# Tuning a nanobody against an ANTAR domain-containing protein

A glutamate standing among leucines is the most distinctive residue of this largely helical site on an ANTAR domain-containing protein from Nocardioides zeae. The binder was a 119-residue nanobody, numbered here sequentially along its chain, as is the target. All structures and binding effects came from modeling, and none was checked by experiment.

Target sequence: MSARQETGLEGLLGSAQQVAGLVAARGRGDVAGARTLTRQLVEGGDLAGGALLVAELALGLLARESGQSLDEVVGQLNLRLMQMPHG

Starting nanobody: QVQLVESGGGLVQAGGSLRLSCAASGSIFGIILTGWYRQAPGKQRELVATIILGGKISYADSVKGRFTISRDNAKNTVYLQMNSLKPEDTAVYYCRHVRLTLDSRTDYWGQGTQVTVSS

Modelled complex:
Amino acid sequence: MSARQETGLEGLLGSAQQVAGLVAARGRGDVAGARTLTRQLVEGGDLAGGALLVAELALGLLARESGQSLDEVVGQLNLRLMQMPHG
Amino acid sequence: QVQLVESGGGLVQAGGSLRLSCAASGSIFGIILTGWYRQAPGKQRELVATIILGGKISYADSVKGRFTISRDNAKNTVYLQMNSLKPEDTAVYYCRHVRLTLDSRTDYWGQGTQVTVSS
Repeated sequence: MSARQETGLEGLLGSAQQVAGLVAARGRGDVAGARTLTRQLVEGGDLAGGALLVAELALGLLARESGQSLDEVVGQLNLRLMQMPHG
Repeated sequence: QVQLVESGGGLVQAGGSLRLSCAASGSIFGIILTGWYRQAPGKQRELVATIILGGKISYADSVKGRFTISRDNAKNTVYLQMNSLKPEDTAVYYCRHVRLTLDSRTDYWGQGTQVTVSS
């Protein structure tokens, strides 16, 4: 099995790295960096796949560290989302 | 742990169609790539079609326009619809899932299902 037979996987991993970088850029207030990464993800990357992968890795880590199931972690997230101010 | 079971293979005349199924049991959390691969006698296993997390699909050039990969999320099952079959499509077809966690990458393979296309 060569790297060519896994090209879709390499692209997905690269897009996930770009999504993580985008989140970090937003966290530090780097507007130009965030804009650049967003453009790269939209034009040549896979924003949807990358974002889903980052979410699965992060929620999986949270479940592991808290000793909870994935369903329990998602349930807590949903409760917090429902309680957020709307305006 | 994921267990994969392929089905739908068989003998078919050239020009015919078959639909392969790959049912996954167990947790599919972390599965980032699902694909169909095939191996003819004396040849290396080759990619046929993939679907990655997020839904992007890729096909080998030799099957584009004839084969369609699809997914039924309710059944944790991926399909390969094979139309306009040719004798050169004769092979054992394998389903593959790739799981990725922060600690590891694991490949899961089914046992394979034989597809034979007669001329």

In the starting model, that glutamate, target E56, accepted a hydrogen bond from the backbone of binder G30. Hydrophobic side chains from all three CDR loops covered the target's leucines, while charged CDR3 residues paired with target E6 and R64. Each mutant was built on and compared with the best design so far, the template, which changed only when a mutant surpassed it.

## I52A, L53F and R105T

Binder I52 rested against target G8 and L12, binder L53 against target L52, L53 and E56, and binder R105 formed a salt bridge with target E6. Replacing all three was predicted to weaken binding greatly. The mutant could not be placed reliably, so a cavity, a crowded ring and a lost charge all remained possible causes.

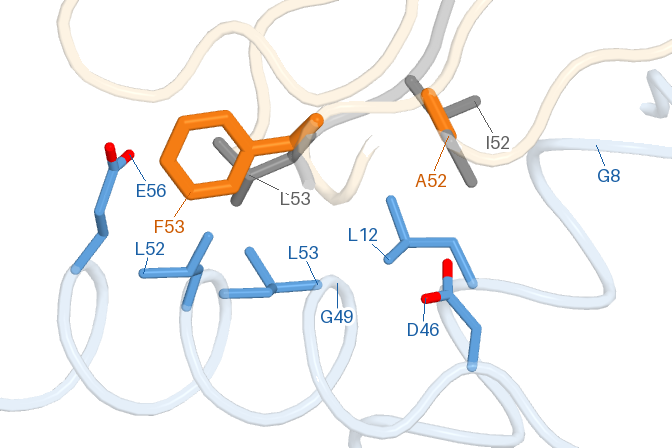
Binder replacements L53F and I52A near target G8, L12, L52, L53 and E56, with old side chains gray, new ones orange and target residues blue. Only one of the repeated predictions is pictured each time, with dashes for its possible hydrogen bonds; the text goes by what most predictions agree on, which may be fewer bonds.

## K56T and R96H

K56 lay against target D46, and R96 formed another salt bridge with target E6. Predicted binding was weaker. The threonine only grazed D46, the histidine found no lasting partner, and binder L33 left target L9. Removing positive charge beside these acidic residues probably contributed.

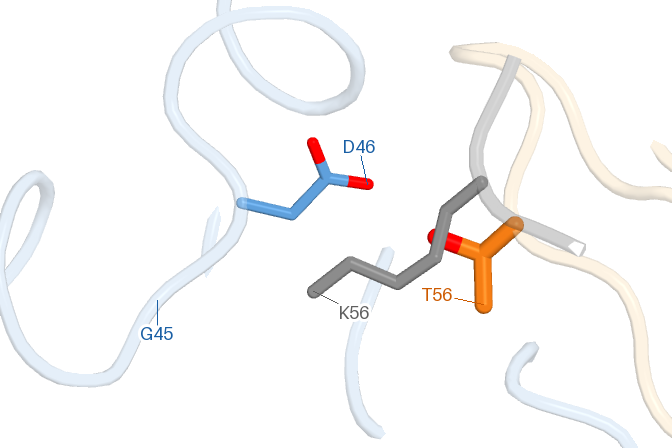
Binder K56T beside target G45 and D46.

## L53R and L102S

Both leucines met hydrophobic surface, binder L53 around target L52 and L53, and L102 at target L57 and L61. Their replacement made predicted binding much weaker, with no dependable model of the complex. Polar groups presumably made poor covers for the target's leucines.

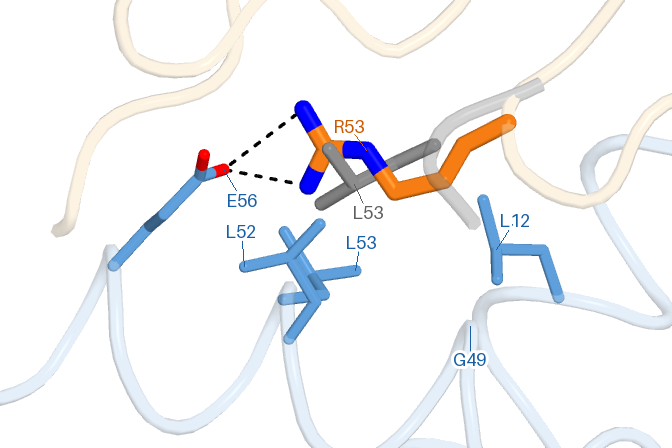
Binder L53R among target L12, L52, L53 and E56.

## G54S, K56R and R105L

G54 skimmed target G49 and L52, K56 contacted target D46, and R105 paired with target E6. This mutant was predicted to weaken binding. The serine gained a hydrogen bond to D46, but neither other new residue held a contact. The nanobody shifted, losing its bond to target E56 and CDR1 contacts with target L9 and L12, which likely outweighed the gain.

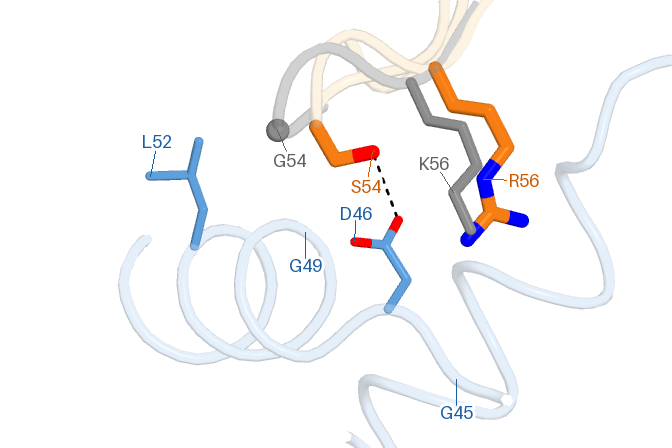
Binder K56R and G54S near target G45, D46, G49 and L52.

## F29Y, L100G and L102D

F29 nestled against target E56, G60 and L70, L100 against target L53, and L102 against target L57 and L61. Predicted binding fell sharply, and no credible pose emerged. Stripping two leucines from CDR3 may have been enough, whatever the tyrosine did.

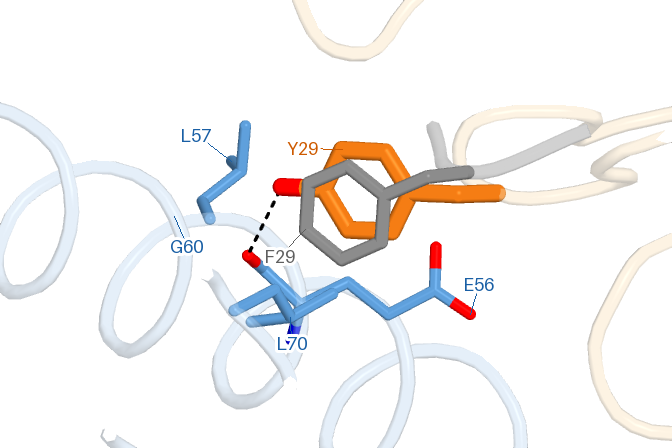
Binder F29Y near target E56, L57, G60 and L70.

## F29N, L53F and R96Q

Binder F29 and L53 flanked target E56, while R96 paired with target E6. The combination was predicted to weaken binding severely, leaving the pose uncertain. Asparagine offers little of phenylalanine's hydrophobic surface, though the other replacements could also have been responsible.

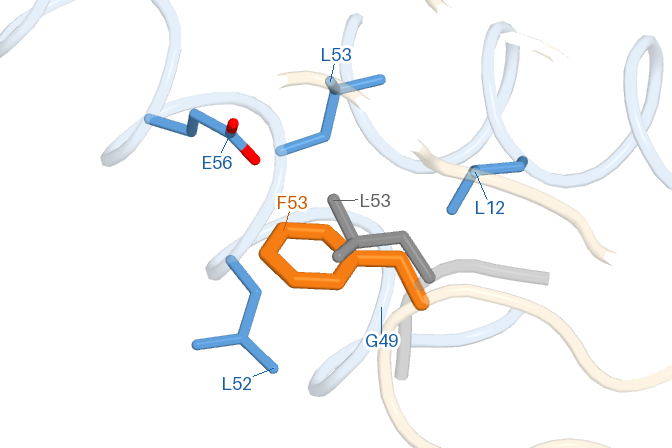
Binder L53F facing target L12, L52, L53 and E56.

## K56R and D103L

K56 touched target D46, and D103 formed a salt bridge with target R64. Predicted binding was essentially unchanged, and the template was retained. The arginine kept the D46 contact and hydrogen-bonded to the backbone of target G45, while the leucine merely brushed R64 and CDR1 lost contacts with target L9 and L12. Gains and losses may have cancelled.

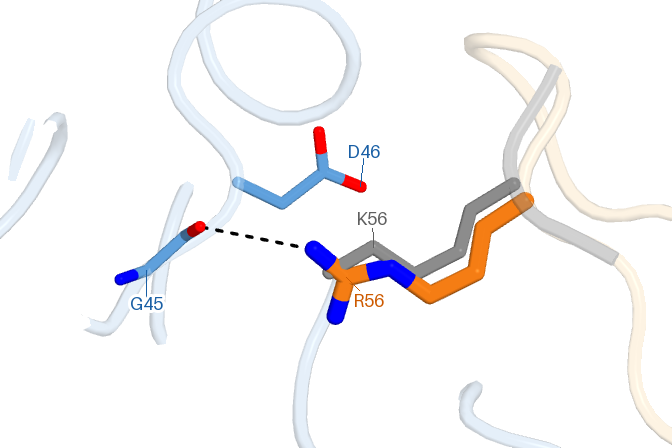
Binder K56R beside target G45 and D46.

## I52Y and L102Y

I52 covered target G8 and L12, and L102 covered target L57 and L61. With tyrosine at both positions, predicted binding was stronger, and this mutant became the template.

Y52 lay over G8, where the absence of a side chain plausibly leaves room for a ring. Y102 contacted L61 and both leaned on and hydrogen-bonded to target R64, a good use of a ring with a polar tip. Binder Y37 and T50 gained hydrogen bonds to target Q5, which binder L33 now touched too. These gains apparently outweighed losses that included the salt bridge between binder R96 and target E6, although neither tyrosine could be credited alone.

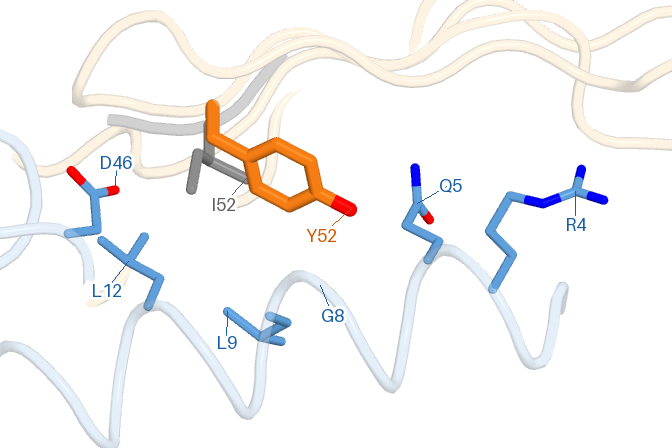
Binder I52Y near target Q5, G8, L9 and L12.

## Y52I and Y102E

Y52 sat on target G8, and Y102 engaged target R64 and L61. Exchanging them was predicted to weaken binding. The isoleucine regained target L12 and the glutamate formed a salt bridge with R64, but binder L33 and T50 let go of target Q5, and binder Y37 switched to its backbone. The new ion pair evidently did not repay the loss of the rings and the Q5 network.

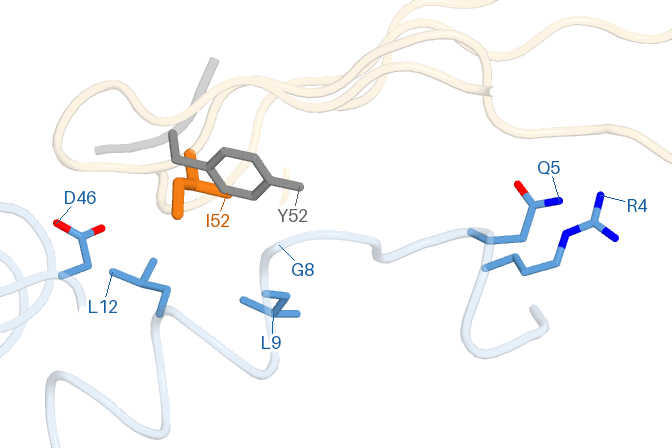
Binder Y52I near target Q5, G8, L9 and L12.

## F29M, L53F and L100P

F29 contacted target E56, G60 and L70, while binder L53 and L100 converged on target L53. Predicted binding was far weaker, and the complex could not be modeled with confidence. All the new residues were nonpolar, suggesting that shape mattered, or that proline distorted CDR3.

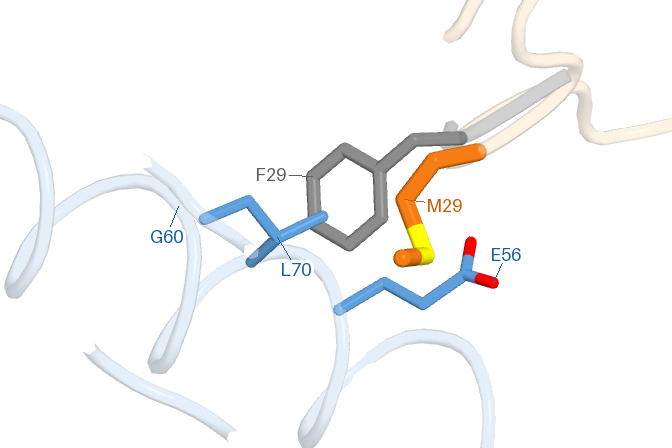
Binder F29M, overlaid on the earlier design's pose, near target E56, G60 and L70.

## G30N, Y52W and K56Q

The G30 backbone bonded to target E56, Y52 covered target G8, and K56 reached target D46 and the G45 backbone. Together the replacements were predicted to weaken binding greatly, and no reliable pose was found. Tryptophan may have been too large, or the CDR1 turn may have needed glycine.

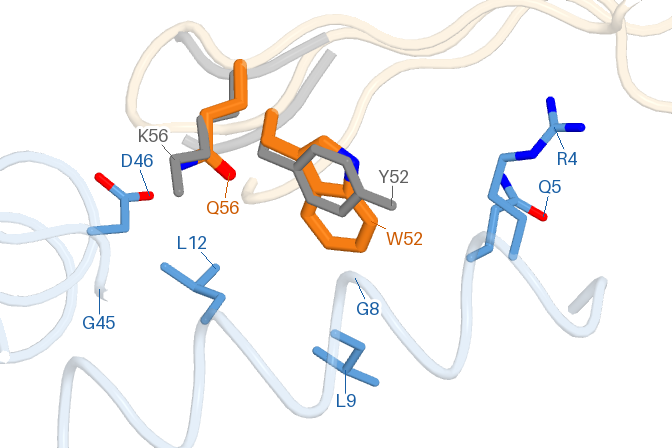
Binder Y52W and K56Q near target G8, L12, G45 and D46.

## F29W, G54R and Y59I

F29 occupied the patch at target G60 and L70, G54 lay just off target D46, A48 and G49, and the Y59 backbone bonded to target R4. Predicted binding was much weaker, again without a trustworthy pose. Added bulk at position 29 or 54 could have kept the surfaces apart.

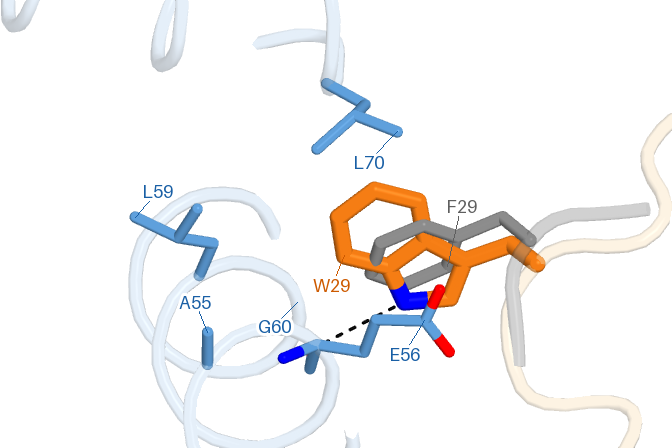
Binder F29W near target E56, L59, G60 and L70.

## S58D, Y59E and R96L

S58 grazed target R4, the Y59 backbone hydrogen-bonded to it, and R96 now hydrogen-bonded to target Q5. This mutant was predicted to strengthen binding and took over as the template.

D58 lay along R4 and formed a salt bridge with it, whereas E59 and L96 made only glancing contacts. Binder I32 regained target L12, binder L33 reached target M1, and binder Y37 bonded to the backbone of target S2. Acidic residues plausibly suited R4, and the smaller leucine may have let the target's N-terminus settle closer. Having already lost its E6 salt bridge, R96 was perhaps easier to spare than before.

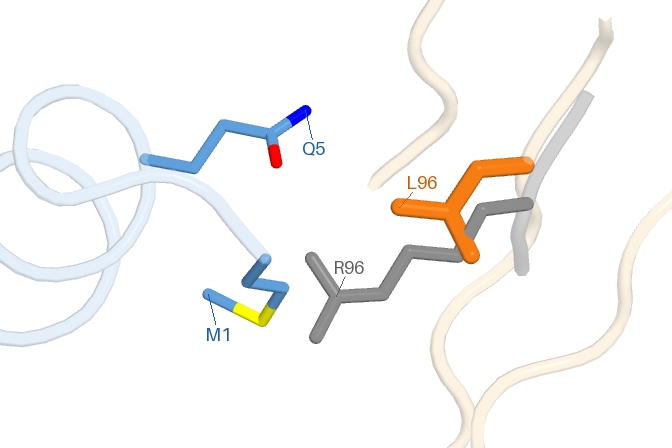
Binder R96L near target M1 and Q5.

## G30T and R105W

G30 supplied the backbone bond to target E56, while R105 touched target M1 and paired with target E6. Predicted binding dropped steeply. The tryptophan reached target L9 and L13, but the nanobody shifted, the threonine scarcely met E56, and binder L33 and Y37 lost contacts at the target's N-terminus. New hydrophobic contact seemed a poor trade for those polar anchors.

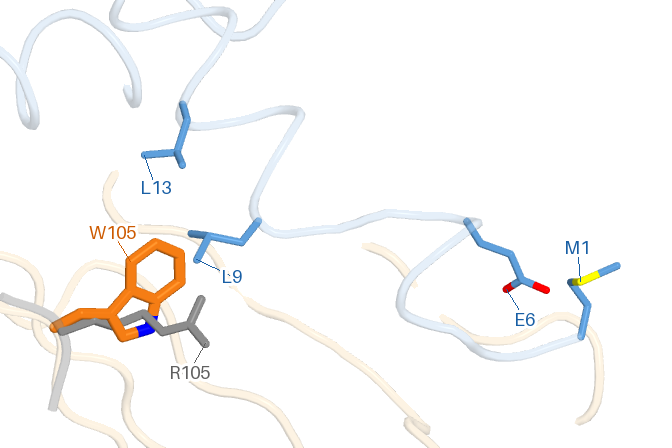
Binder R105W among target M1, E6, L9 and L13.

## G54A, L96W and Y102H

G54 hovered near target A48 and G49, L96 lightly touched target M1 and Q5, and Y102 held target R64. The replacements were predicted to weaken binding markedly. Yet the alanine met A48, the tryptophan met Q5, and the histidine kept a hydrogen bond to R64. The cost may have lain elsewhere, as binder L33 lost M1 and Q5 and binder Y37 lost target S2, perhaps through crowding by the tryptophan.

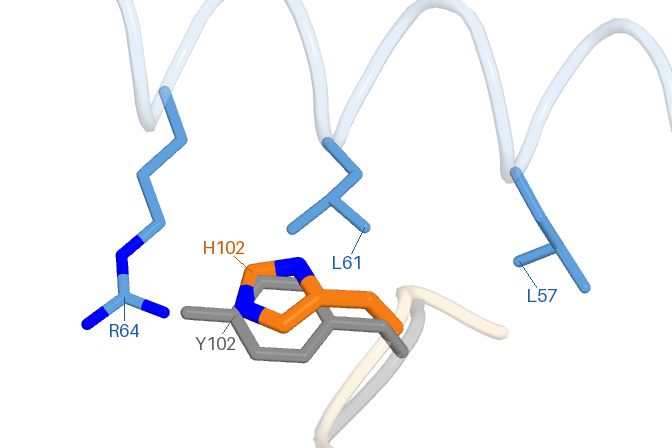
Binder Y102H beside target L57, L61 and R64.

## D58Q and R105G

D58 and R105 formed salt bridges with target R4 and E6, respectively. Predicted binding was far weaker in this mutant. The glutamine still lay against R4 but could not pair with its charge, the glycine held nothing, and CDR1 lost target L12 and M1. One or both ion pairs probably helped fix this helix against the binder.

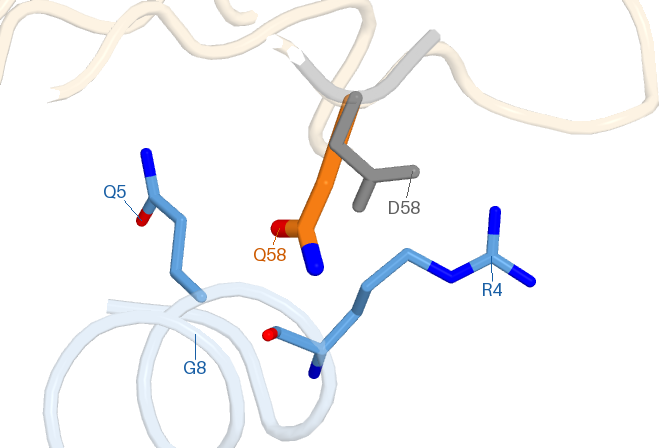
Binder D58Q near target R4, Q5 and G8.

## I32F, L33N and G35T

I32 contacted target L9 and L12, L33 contacted target M1 and Q5, and G35 only just reached Q5. Changing them was predicted to weaken binding drastically, and the pose became unreliable. Extra bulk at 32 or 35, or polarity at 33, could each have spoiled the fit.

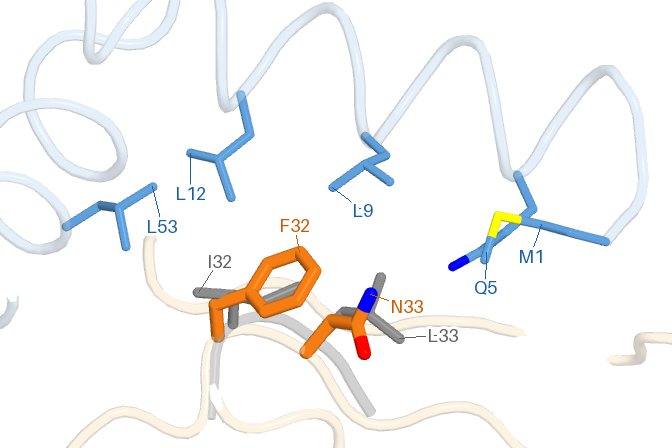
Binder I32F and L33N near target M1, Q5, L9 and L12.

## T50Q, Y102L and D103W

T50 hydrogen-bonded to target Q5, while Y102 and D103 both held target R64. Predicted binding was much weaker. The glutamine kept a bond to Q5, the leucine covered target L57 and L61, and the tryptophan lay against L61 and R64. However, R64 lost its hydrogen bond and salt bridge, and binder L33 and Y37 loosened at the target's N-terminus. Either loss could explain the result.

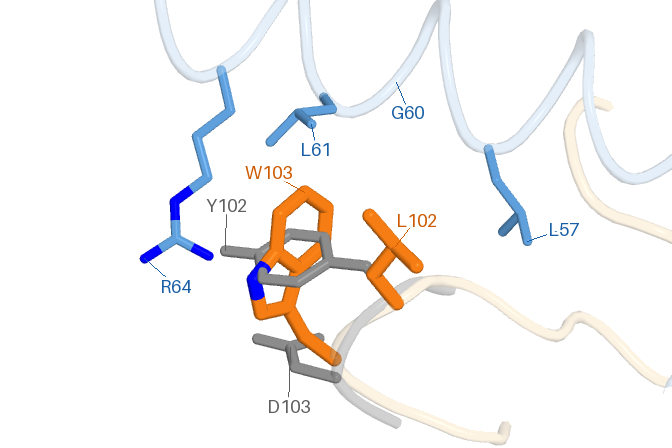
Binder Y102L and D103W near target L57, L61 and R64.

## I32M and D58A

I32 rested on target L9 and L12, and D58 paired with target R4. These replacements were predicted to weaken binding greatly, with no convincing pose. Alanine could not keep the salt bridge, and flexible methionine may have fitted less snugly than isoleucine.

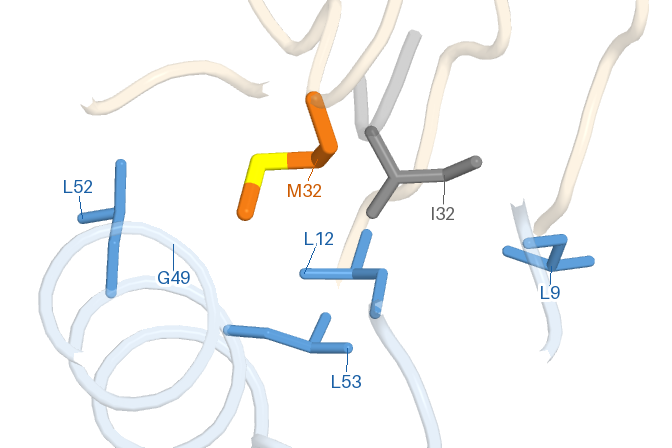
Binder I32M near target L9, L12, L52 and L53.

## The resulting design

The best design carried I52Y, S58D, Y59E, R96L and L102Y. Its predicted binding was far stronger than that of the starting nanobody, although its interface was modeled with only moderate confidence.

Final nanobody: QVQLVESGGGLVQAGGSLRLSCAASGSIFGIILTGWYRQAPGKQRELVATIYLGGKIDEADSVKGRFTISRDNAKNTVYLQMNSLKPEDTAVYYCLHVRLTYDSRTDYWGQGTQVTVSS

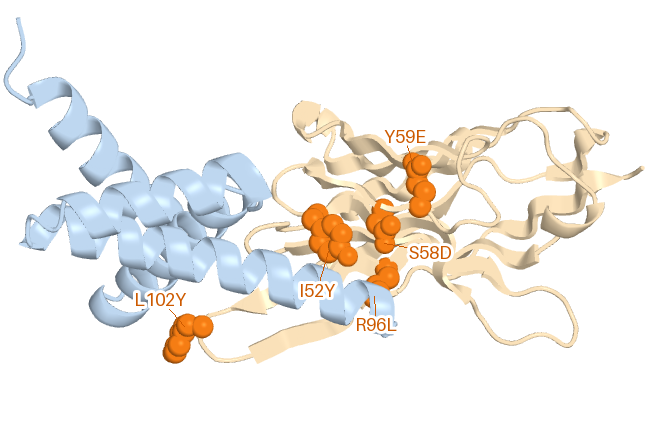
The final complex, with the target pale blue, the binder pale orange and side chains that differ from the start as orange spheres.

## What this target wants from a binder

The predictions favored a hydrophobic center: binder F29 against target G60 and L70, I32 against target L9 and L12, and binder L53 against target L52 and L53. They also favored tyrosines at binder positions 52 and 102, over target G8 and beside target R64.

Around that center they favored matched polar partners, with binder D58 for target R4, R105 for target E6, and the G30 backbone for target E56. Binder Y37 and T50 supplied hydrogen bonds to target Q5, with binder L33 alongside. Binder K56 and D103 suited target D46 and R64, though arginine and leucine were tolerated there as a pair.

The models argued against replacing binder F29, I32 or L53, adding side chains at binder G30 or G54, and removing the charges at 58 and 105. Every mutant combined replacements, so these preferences remain inferences about individual positions.